# A helical minibinder against an Mrr domain protein

The starting design was a 69-residue minibinder that laid two helices against a largely helical face of its target, a restriction endonuclease type IV Mrr domain-containing protein from the Bacteroidota/Chlorobiota group.

Target sequence: MGRFNRNRITDFLNRSDNAQTADTKGEIFEDLVIYLFTRCQGVRLIERNILDDTGAREYDVALGNNRVLSPFDYLDPIIICECKNEAHAIGSDNVRDFHQKLRTSGANIGIIISSNGVSGQARGNNRQATTAIIDALTMDKIKIIVITRAEILALRTTDDLSNLIWEKYSKLILKRATG

Starting binder: GDDGGDDDDEERRRRLRRRLKKLAREFKKAEKRLKPKYLGKDATPADRRKFRRIMRPYVDKMEEVFDQL

The two are predicted to dock like this:
Amino acid sequence: MGRFNRNRITDFLNRSDNAQTADTKGEIFEDLVIYLFTRCQGVRLIERNILDDTGAREYDVALGNNRVLSPFDYLDPIIICECKNEAHAIGSDNVRDFHQKLRTSGANIGIIISSNGVSGQARGNNRQATTAIIDALTMDKIKIIVITRAEILALRTTDDLSNLIWEKYSKLILKRATG
Amino acid sequence: GDDGGDDDDEERRRRLRRRLKKLAREFKKAEKRLKPKYLGKDATPADRRKFRRIMRPYVDKMEEVFDQL
Repeated sequence: MGRFNRNRITDFLNRSDNAQTADTKGEIFEDLVIYLFTRCQGVRLIERNILDDTGAREYDVALGNNRVLSPFDYLDPIIICECKNEAHAIGSDNVRDFHQKLRTSGANIGIIISSNGVSGQARGNNRQATTAIIDALTMDKIKIIVITRAEILALRTTDDLSNLIWEKYSKLILKRATG
Repeated sequence: GDDGGDDDDEERRRRLRRRLKKLAREFKKAEKRLKPKYLGKDATPADRRKFRRIMRPYVDKMEEVFDQL
């Protein structure tokens, strides 16, 4: 069982929060996301700041998922992450933009990680984001998971991260089934 | 036009949605039964991994039906 260094997590968040430019803020937050996931057995960084054939930015982070070794054998061999370091909550626009990126890249799974710390409560923006997530699953069979700052701060071990991802995944499938 | 094909697809989708609702109830029942056993305050990482392993087939069954829709 891998343990996260809590001082390291809070240091990443503080440094990202206090960075002077949006680019630096994003890069430090991406470093945190890479740290969390690559501490899991079988998960490795493939690439970051990936560009498509036209030079346009496709996505922030691509993780390799060895489904034999990792706790994520129910996810795809490549997991695309979108790292949001903005001041506002994850809304439907954020989800729909990410849905398009995933569809264009041929990915079936993506994770949005928010540095803002806004939870998935039943607020206006959050309800619209939930609808956008279900739309991606219904229309294109694309799974989008959102992890918030509060959930990141609660992590102690890679097993905590494994449980968090499973909970979000299984509830997404259940919510579509009961829809 | 040939409306028979559309009606057959509609009935197939209704049947699959009924199956999904049944599978969702089975998932919820299993979750309610198993959470106290594996996810209590004293749960170990091994307990939590076993919970996920037991629950995985319930999710897989719903996914299989989704693939047919």

The binder's second helix made most of the contact. Its Met55, Val59, Met62 and Phe66 covered a hydrophobic strip including target Trp166, Ile173, Leu174 and Ala177, while its arginines paired with target Asp73, Asp159 and Asp160. From the first helix, Leu20, Phe27 and Lys28 leaned on the same strip.

All structures and binding effects described here were computed, so however plausible, they remain unmeasured predictions.

## Trial 1: Glu31 to Met, Met62 to Gln

These two binder substitutions brought a large predicted loss. The variant could not be placed reliably. Met62 had rested against target Ile173, Leu174 and Ala177, where a polar amide may fit poorly, but neither substitution was tested alone.

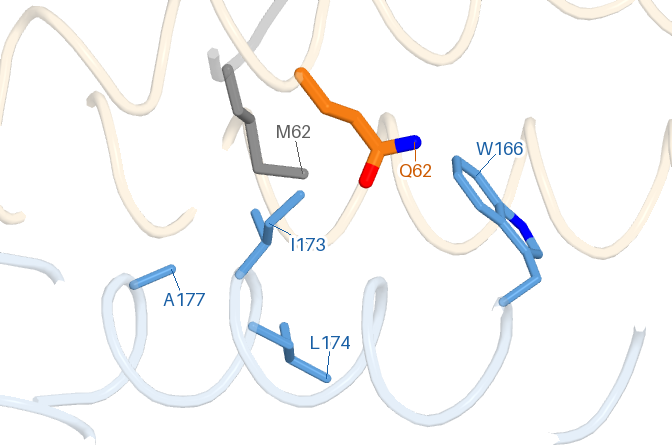
Binder Met62 (gray) to Gln (orange), with target Trp166, Ile173, Leu174 and Ala177 (blue). These views use one predicted model apiece and draw its polar contacts as dashes; the description keeps to bonds found in a majority of the models.

## Trial 2: Met55 to Ile, Leu69 to Phe

This pair was predicted to bind far worse than the start. Ile55 still met target Trp166, Phe69 found no lasting partner, and binder Val59 lost target Tyr169. The branched isoleucine may have disturbed nearby packing.

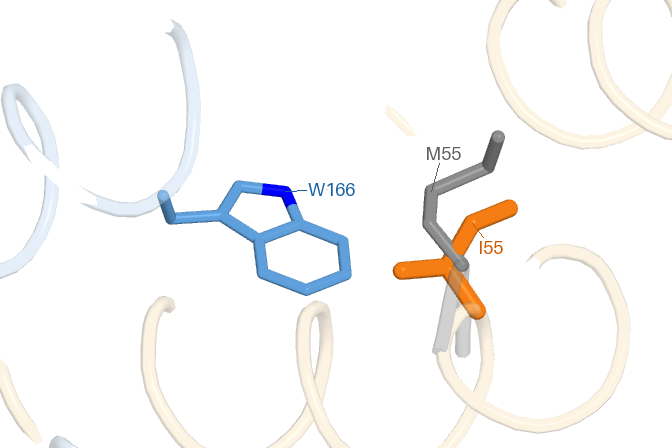
Met55 to Ile, beside target Trp166.

## Trial 3: Asp67 to Phe

Changing Asp67 to Phe gave a predicted gain and became the best design so far. The aspartate had only grazed target Lys141, whereas the ring lay against both Lys141 and Leu137, probably extending the hydrophobic interface.

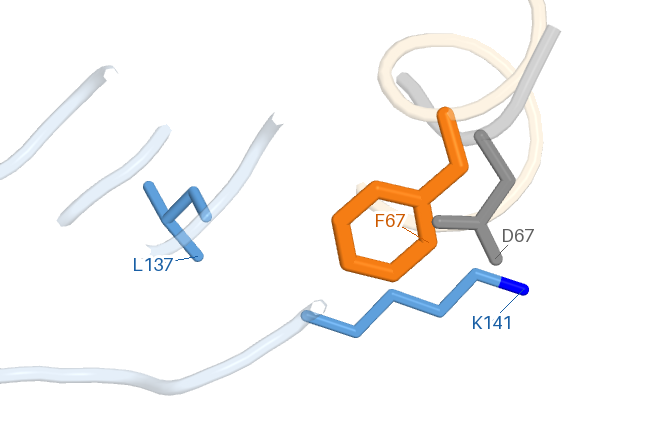
Asp67 to Phe near target Leu137 and Lys141, with the old binder laid onto the new pose.

## Trial 4: Phe27 to Tyr

Replacing Phe27 with Tyr caused a large predicted loss. Phenylalanine had contacted target Ser170, Lys171 and Leu174, and tyrosine kept only Leu174. The site may have lacked room for the hydroxyl.

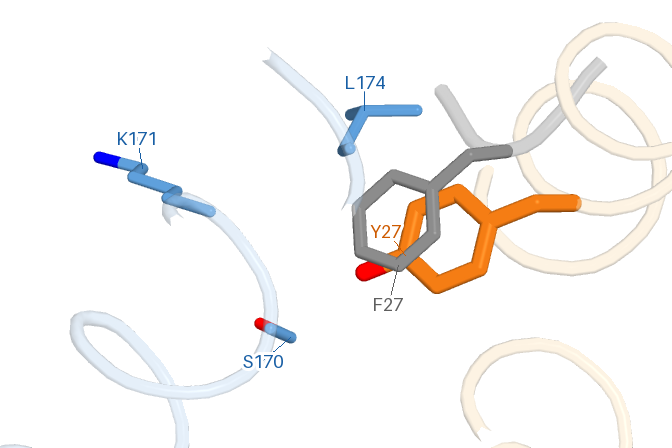
Phe27 to Tyr, with target Ser170, Lys171 and Leu174.

## Trial 5: Phe67 to Ala

With Phe67 changed to Ala, the design was predicted to bind worse. Alanine lost target Leu137 and scarcely reached Lys141, suggesting that a methyl group was too short for this patch.

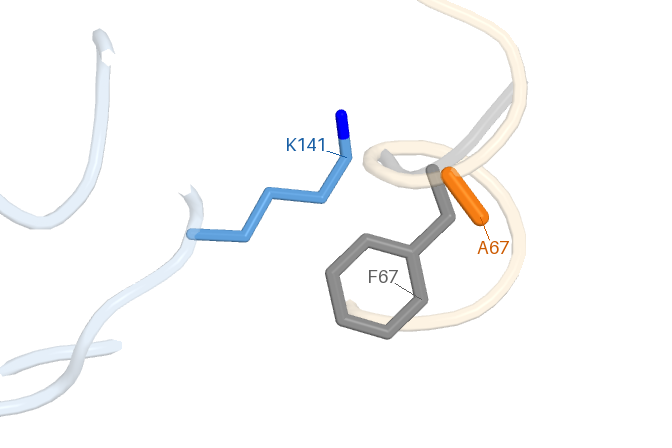
Phe67 to Ala near target Lys141, with the old binder laid onto the new pose.

## Trial 6: Arg52 to Leu, Arg56 to Gln

Replacing both arginines produced a large predicted loss, and no dependable binding arrangement emerged. Arg52 had formed a salt bridge with target Asp73 and touched Pro71, Tyr74 and Trp166. Arg56 had hydrogen-bonded to target Tyr169. Removing two positive charges near an acidic surface may have been costly.

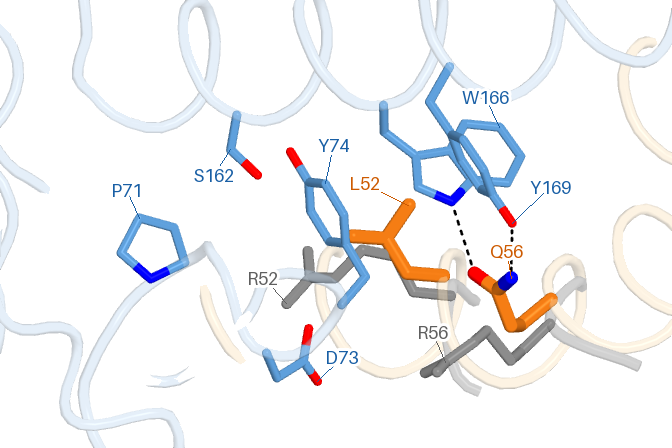
Arg52 to Leu and Arg56 to Gln, with target Asp73, Tyr74, Trp166 and Tyr169.

## Trial 7: Phe66 to Met

Changing Phe66 to Met left predicted binding about the same, and Phe66 stayed. Methionine retained target Leu137 and Ile173 and traded Ile134 for Arg176 and Ala177, so a ring seemed unnecessary here.

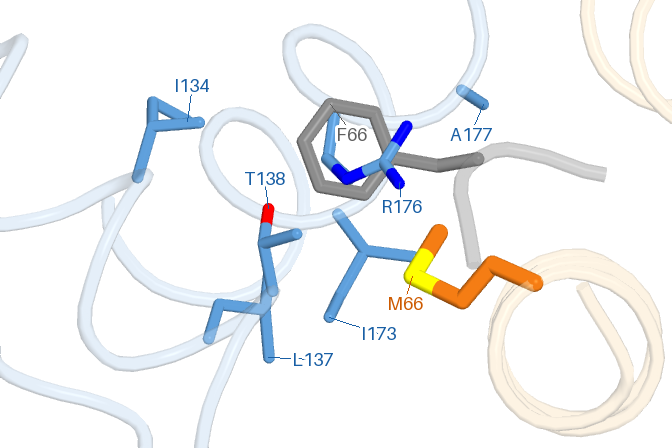
Phe66 to Met, with target Ile134, Leu137, Ile173, Arg176 and Ala177.

## Trial 8: Leu20 to Met, Val59 to Leu, Asp60 to Glu, Phe66 to Met

This combination was predicted to bind far worse. Leu59 added target Trp166 and Ile173, but Met20 lost Ile173 and Glu60 made no lasting contact. Binder Phe27 and Lys28 also lost contacts, suggesting a displaced first helix. Since Met66 alone had been tolerated, the other substitutions or their interplay were likelier causes.

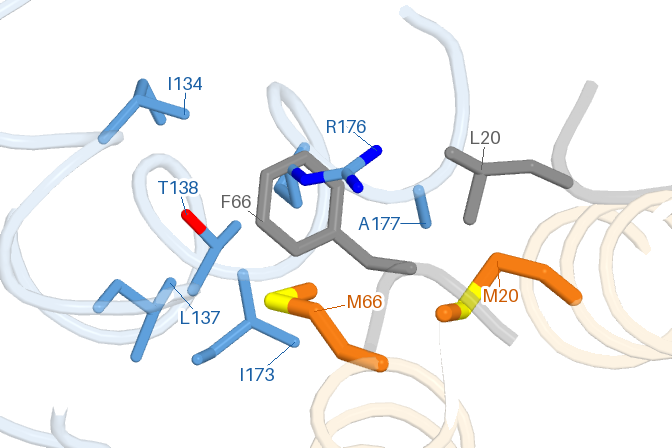
Phe66 to Met and Leu20 to Met, with target Leu137, Ile173, Arg176 and Ala177.

## Trial 9: Glu31 to Tyr, Arg48 to Gln

A large predicted loss followed these substitutions, and the binder's placement became uncertain. Glu31 had formed a salt bridge with target Lys171, and Arg48 another with target Asp159. Losing either could have mattered.

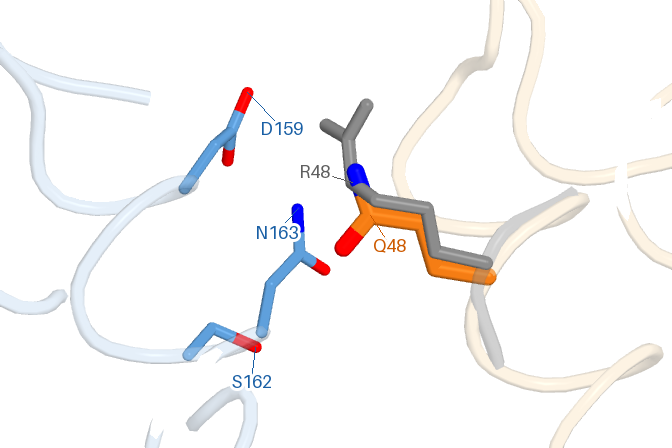
Arg48 to Gln near target Asp159, Ser162 and Asn163, with the variant laid onto the earlier pose.

## Trial 10: Pro45 to Ala, Arg56 to Leu

This pair was predicted to bind better and was carried forward. Leu56 gave up the hydrogen bond to target Tyr169 but kept Tyr74 and added Trp166, aromatic neighbours suited to a nonpolar side chain. Neither residue at binder position 45 held a steady contact, though alanine may have affected the helix, so the credit could not be divided.

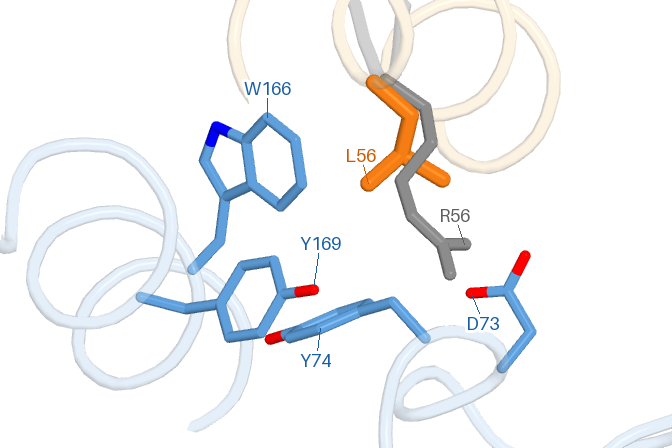
Arg56 to Leu, with target Asp73, Tyr74, Trp166 and Tyr169.

## Trial 11: Phe27 to Tyr

On the updated design, Phe27 to Tyr again gave a large predicted loss. The ring once more kept target Leu174 but lost Ser170 and Lys171, consistent with a poorly accommodated hydroxyl.

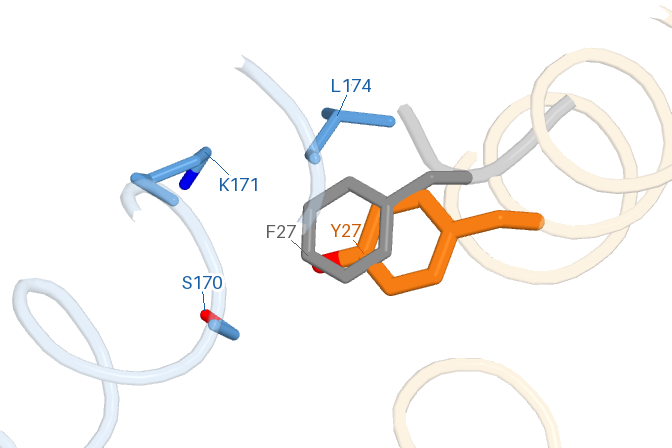
Phe27 to Tyr, beside target Ser170, Lys171 and Leu174.

## Trial 12: Ala24 to Val, Arg49 to His, Arg52 to Ile, Phe66 to Asn

The resulting variant was predicted to bind far worse. Val24 settled against target Leu174 and Thr178, but both arginines' salt bridges to target Asp73 disappeared, although binder Arg53 formed one. Polar Asn66 lost target Leu137, Thr138 and Ile173. Reduced charge pairing and hydrophobic cover could both have contributed.

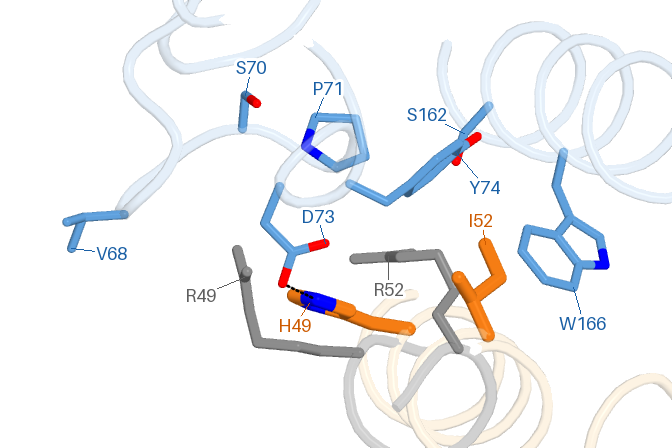
Arg52 to Ile and Arg49 to His, with target Ser70, Asp73, Tyr74 and Trp166.

## Trial 13: Asp60 to Gln

Changing Asp60 to Gln made little predicted difference and was not kept. Neither side chain engaged the target consistently.

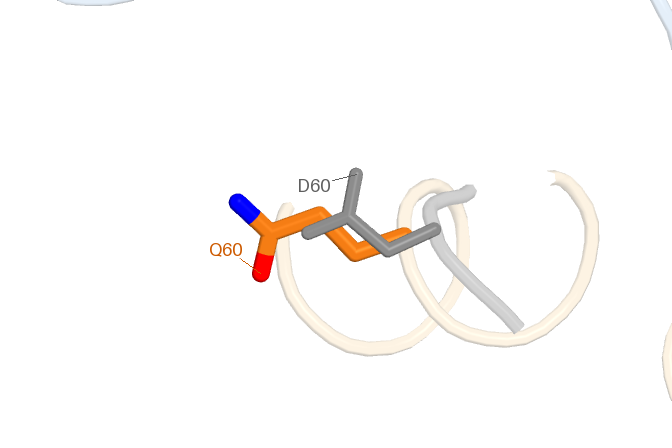
Asp60 to Gln, with no target residue close enough to draw.

## Trial 14: Glu31 to Phe, Asp60 to Gln, Met62 to Ile, Phe67 to Ala

Together these brought a large predicted loss, with no trustworthy placement. Alone, Ala67 had been unfavourable and Gln60 neutral. Removing Glu31's salt bridge to target Lys171, or reshaping position 62 beside target Leu174, may have added to the cost.

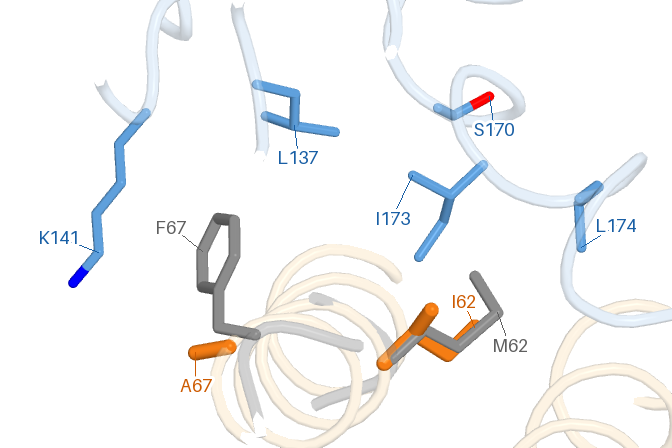
Met62 to Ile and Phe67 to Ala near target Leu137, Lys141 and Leu174, with the variant laid onto the earlier pose.

## Trial 15: Leu20 to Ala

With Leu20 changed to Ala, the design was predicted to bind far worse. Alanine still touched target Ala177, while contacts elsewhere were both gained and lost, leaving the size of the effect unexplained.

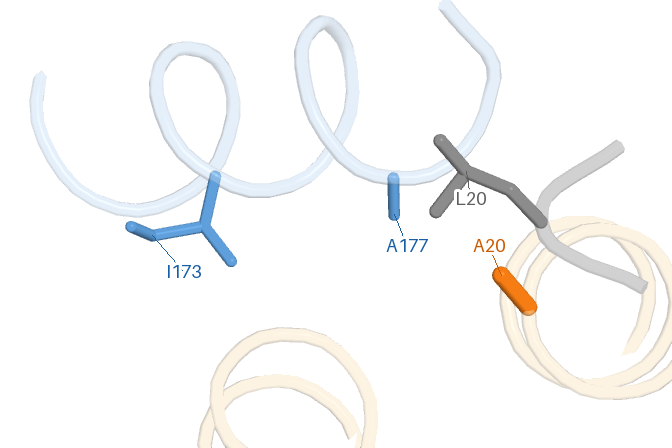
Leu20 to Ala, with target Ile173 and Ala177.

## Trial 16: Leu20 to Ala, Asp60 to Gln, Phe66 to Ile, Leu69 to Ile

This set yielded a predicted gain and became the best design so far. Ile66 kept target Ile173 and Arg176 and exchanged Leu137 and Thr138 for Ala177, which binder Ala20 also touched. Gln60 and Ile69 only brushed the target, while binder Lys21 reached target Thr178.

Because Ala20 alone had been costly, its effect evidently depended on the accompanying substitutions. Smaller side chains at both 20 and 66 may have let the helices settle differently, though no trial isolated that pair.

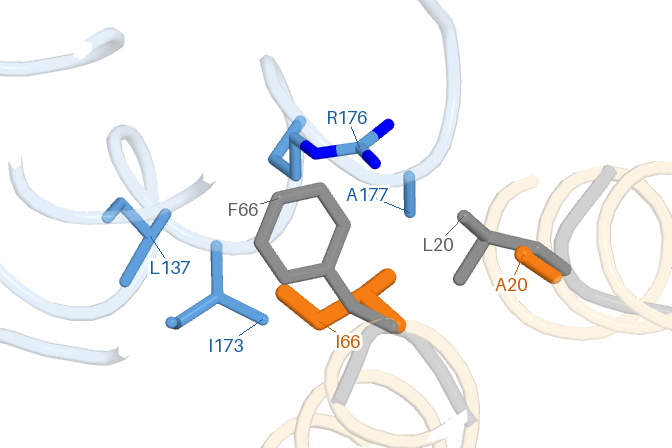
Phe66 to Ile and Leu20 to Ala near target Leu137, Ile173, Arg176 and Ala177, with the old binder laid onto the new pose.

## Trial 17: Lys28 to Leu, Leu34 to Ala, Gln60 to Ala, Phe67 to Asn

Predicted binding was essentially unchanged by these substitutions, and they were not kept. Leu28 only skimmed target Leu174, and neither alanine held a contact. Asn67 lost target Leu137 but stayed against Lys141 and formed a backbone hydrogen bond with it, perhaps compensating for the missing ring.

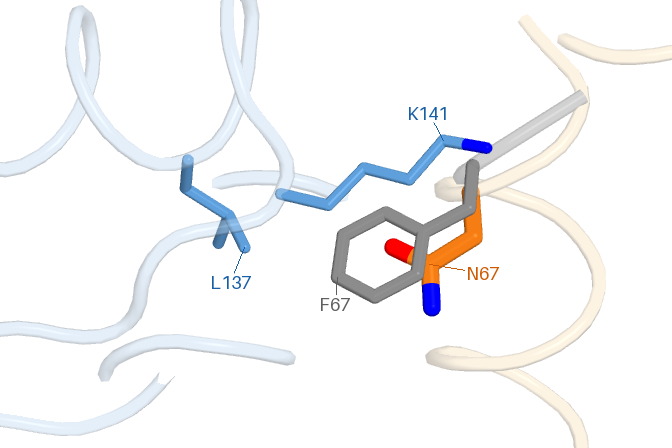
Phe67 to Asn, with target Leu137 and Lys141.

## The final design and what the predictions favored

The best design overall came from trial 16 and was predicted to bind far better than the start. It carried Leu20 to Ala, Pro45 to Ala, Arg56 to Leu, Asp60 to Gln, Phe66 to Ile, Asp67 to Phe and Leu69 to Ile.

Final binder: GDDGGDDDDEERRRRLRRRAKKLAREFKKAEKRLKPKYLGKDATAADRRKFRRIMLPYVQKMEEVIFQI

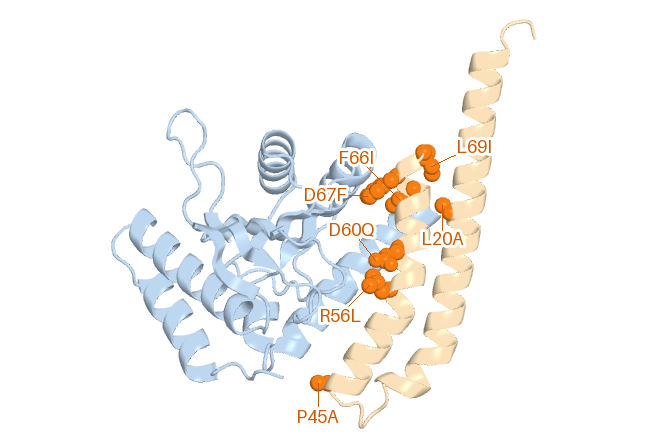
The final complex, with the target pale blue, the binder pale orange and the substituted side chains as orange spheres.

The predictions favored a continuous nonpolar face, with binder Met55, Leu56, Val59, Met62 and Ile66 covering the target from Tyr74 and Trp166 to Ala177. Position 66 accepted several hydrophobic shapes. At 67, phenylalanine outperformed aspartate and alanine against target Leu137 and Lys141, while asparagine was tolerated in combination. Charge pairs flanked this face: binder Arg48, Arg52 and Arg53 met the target's aspartates, and binder Glu63 met target Lys143.

The clearest binder substitutions to avoid were Phe27 to Tyr, Phe67 to Ala and an unaccompanied Leu20 to Ala. Every variant replacing Glu31, Arg48, Arg52 or Met62 also showed a large predicted loss, which argued for keeping them, although none was changed alone.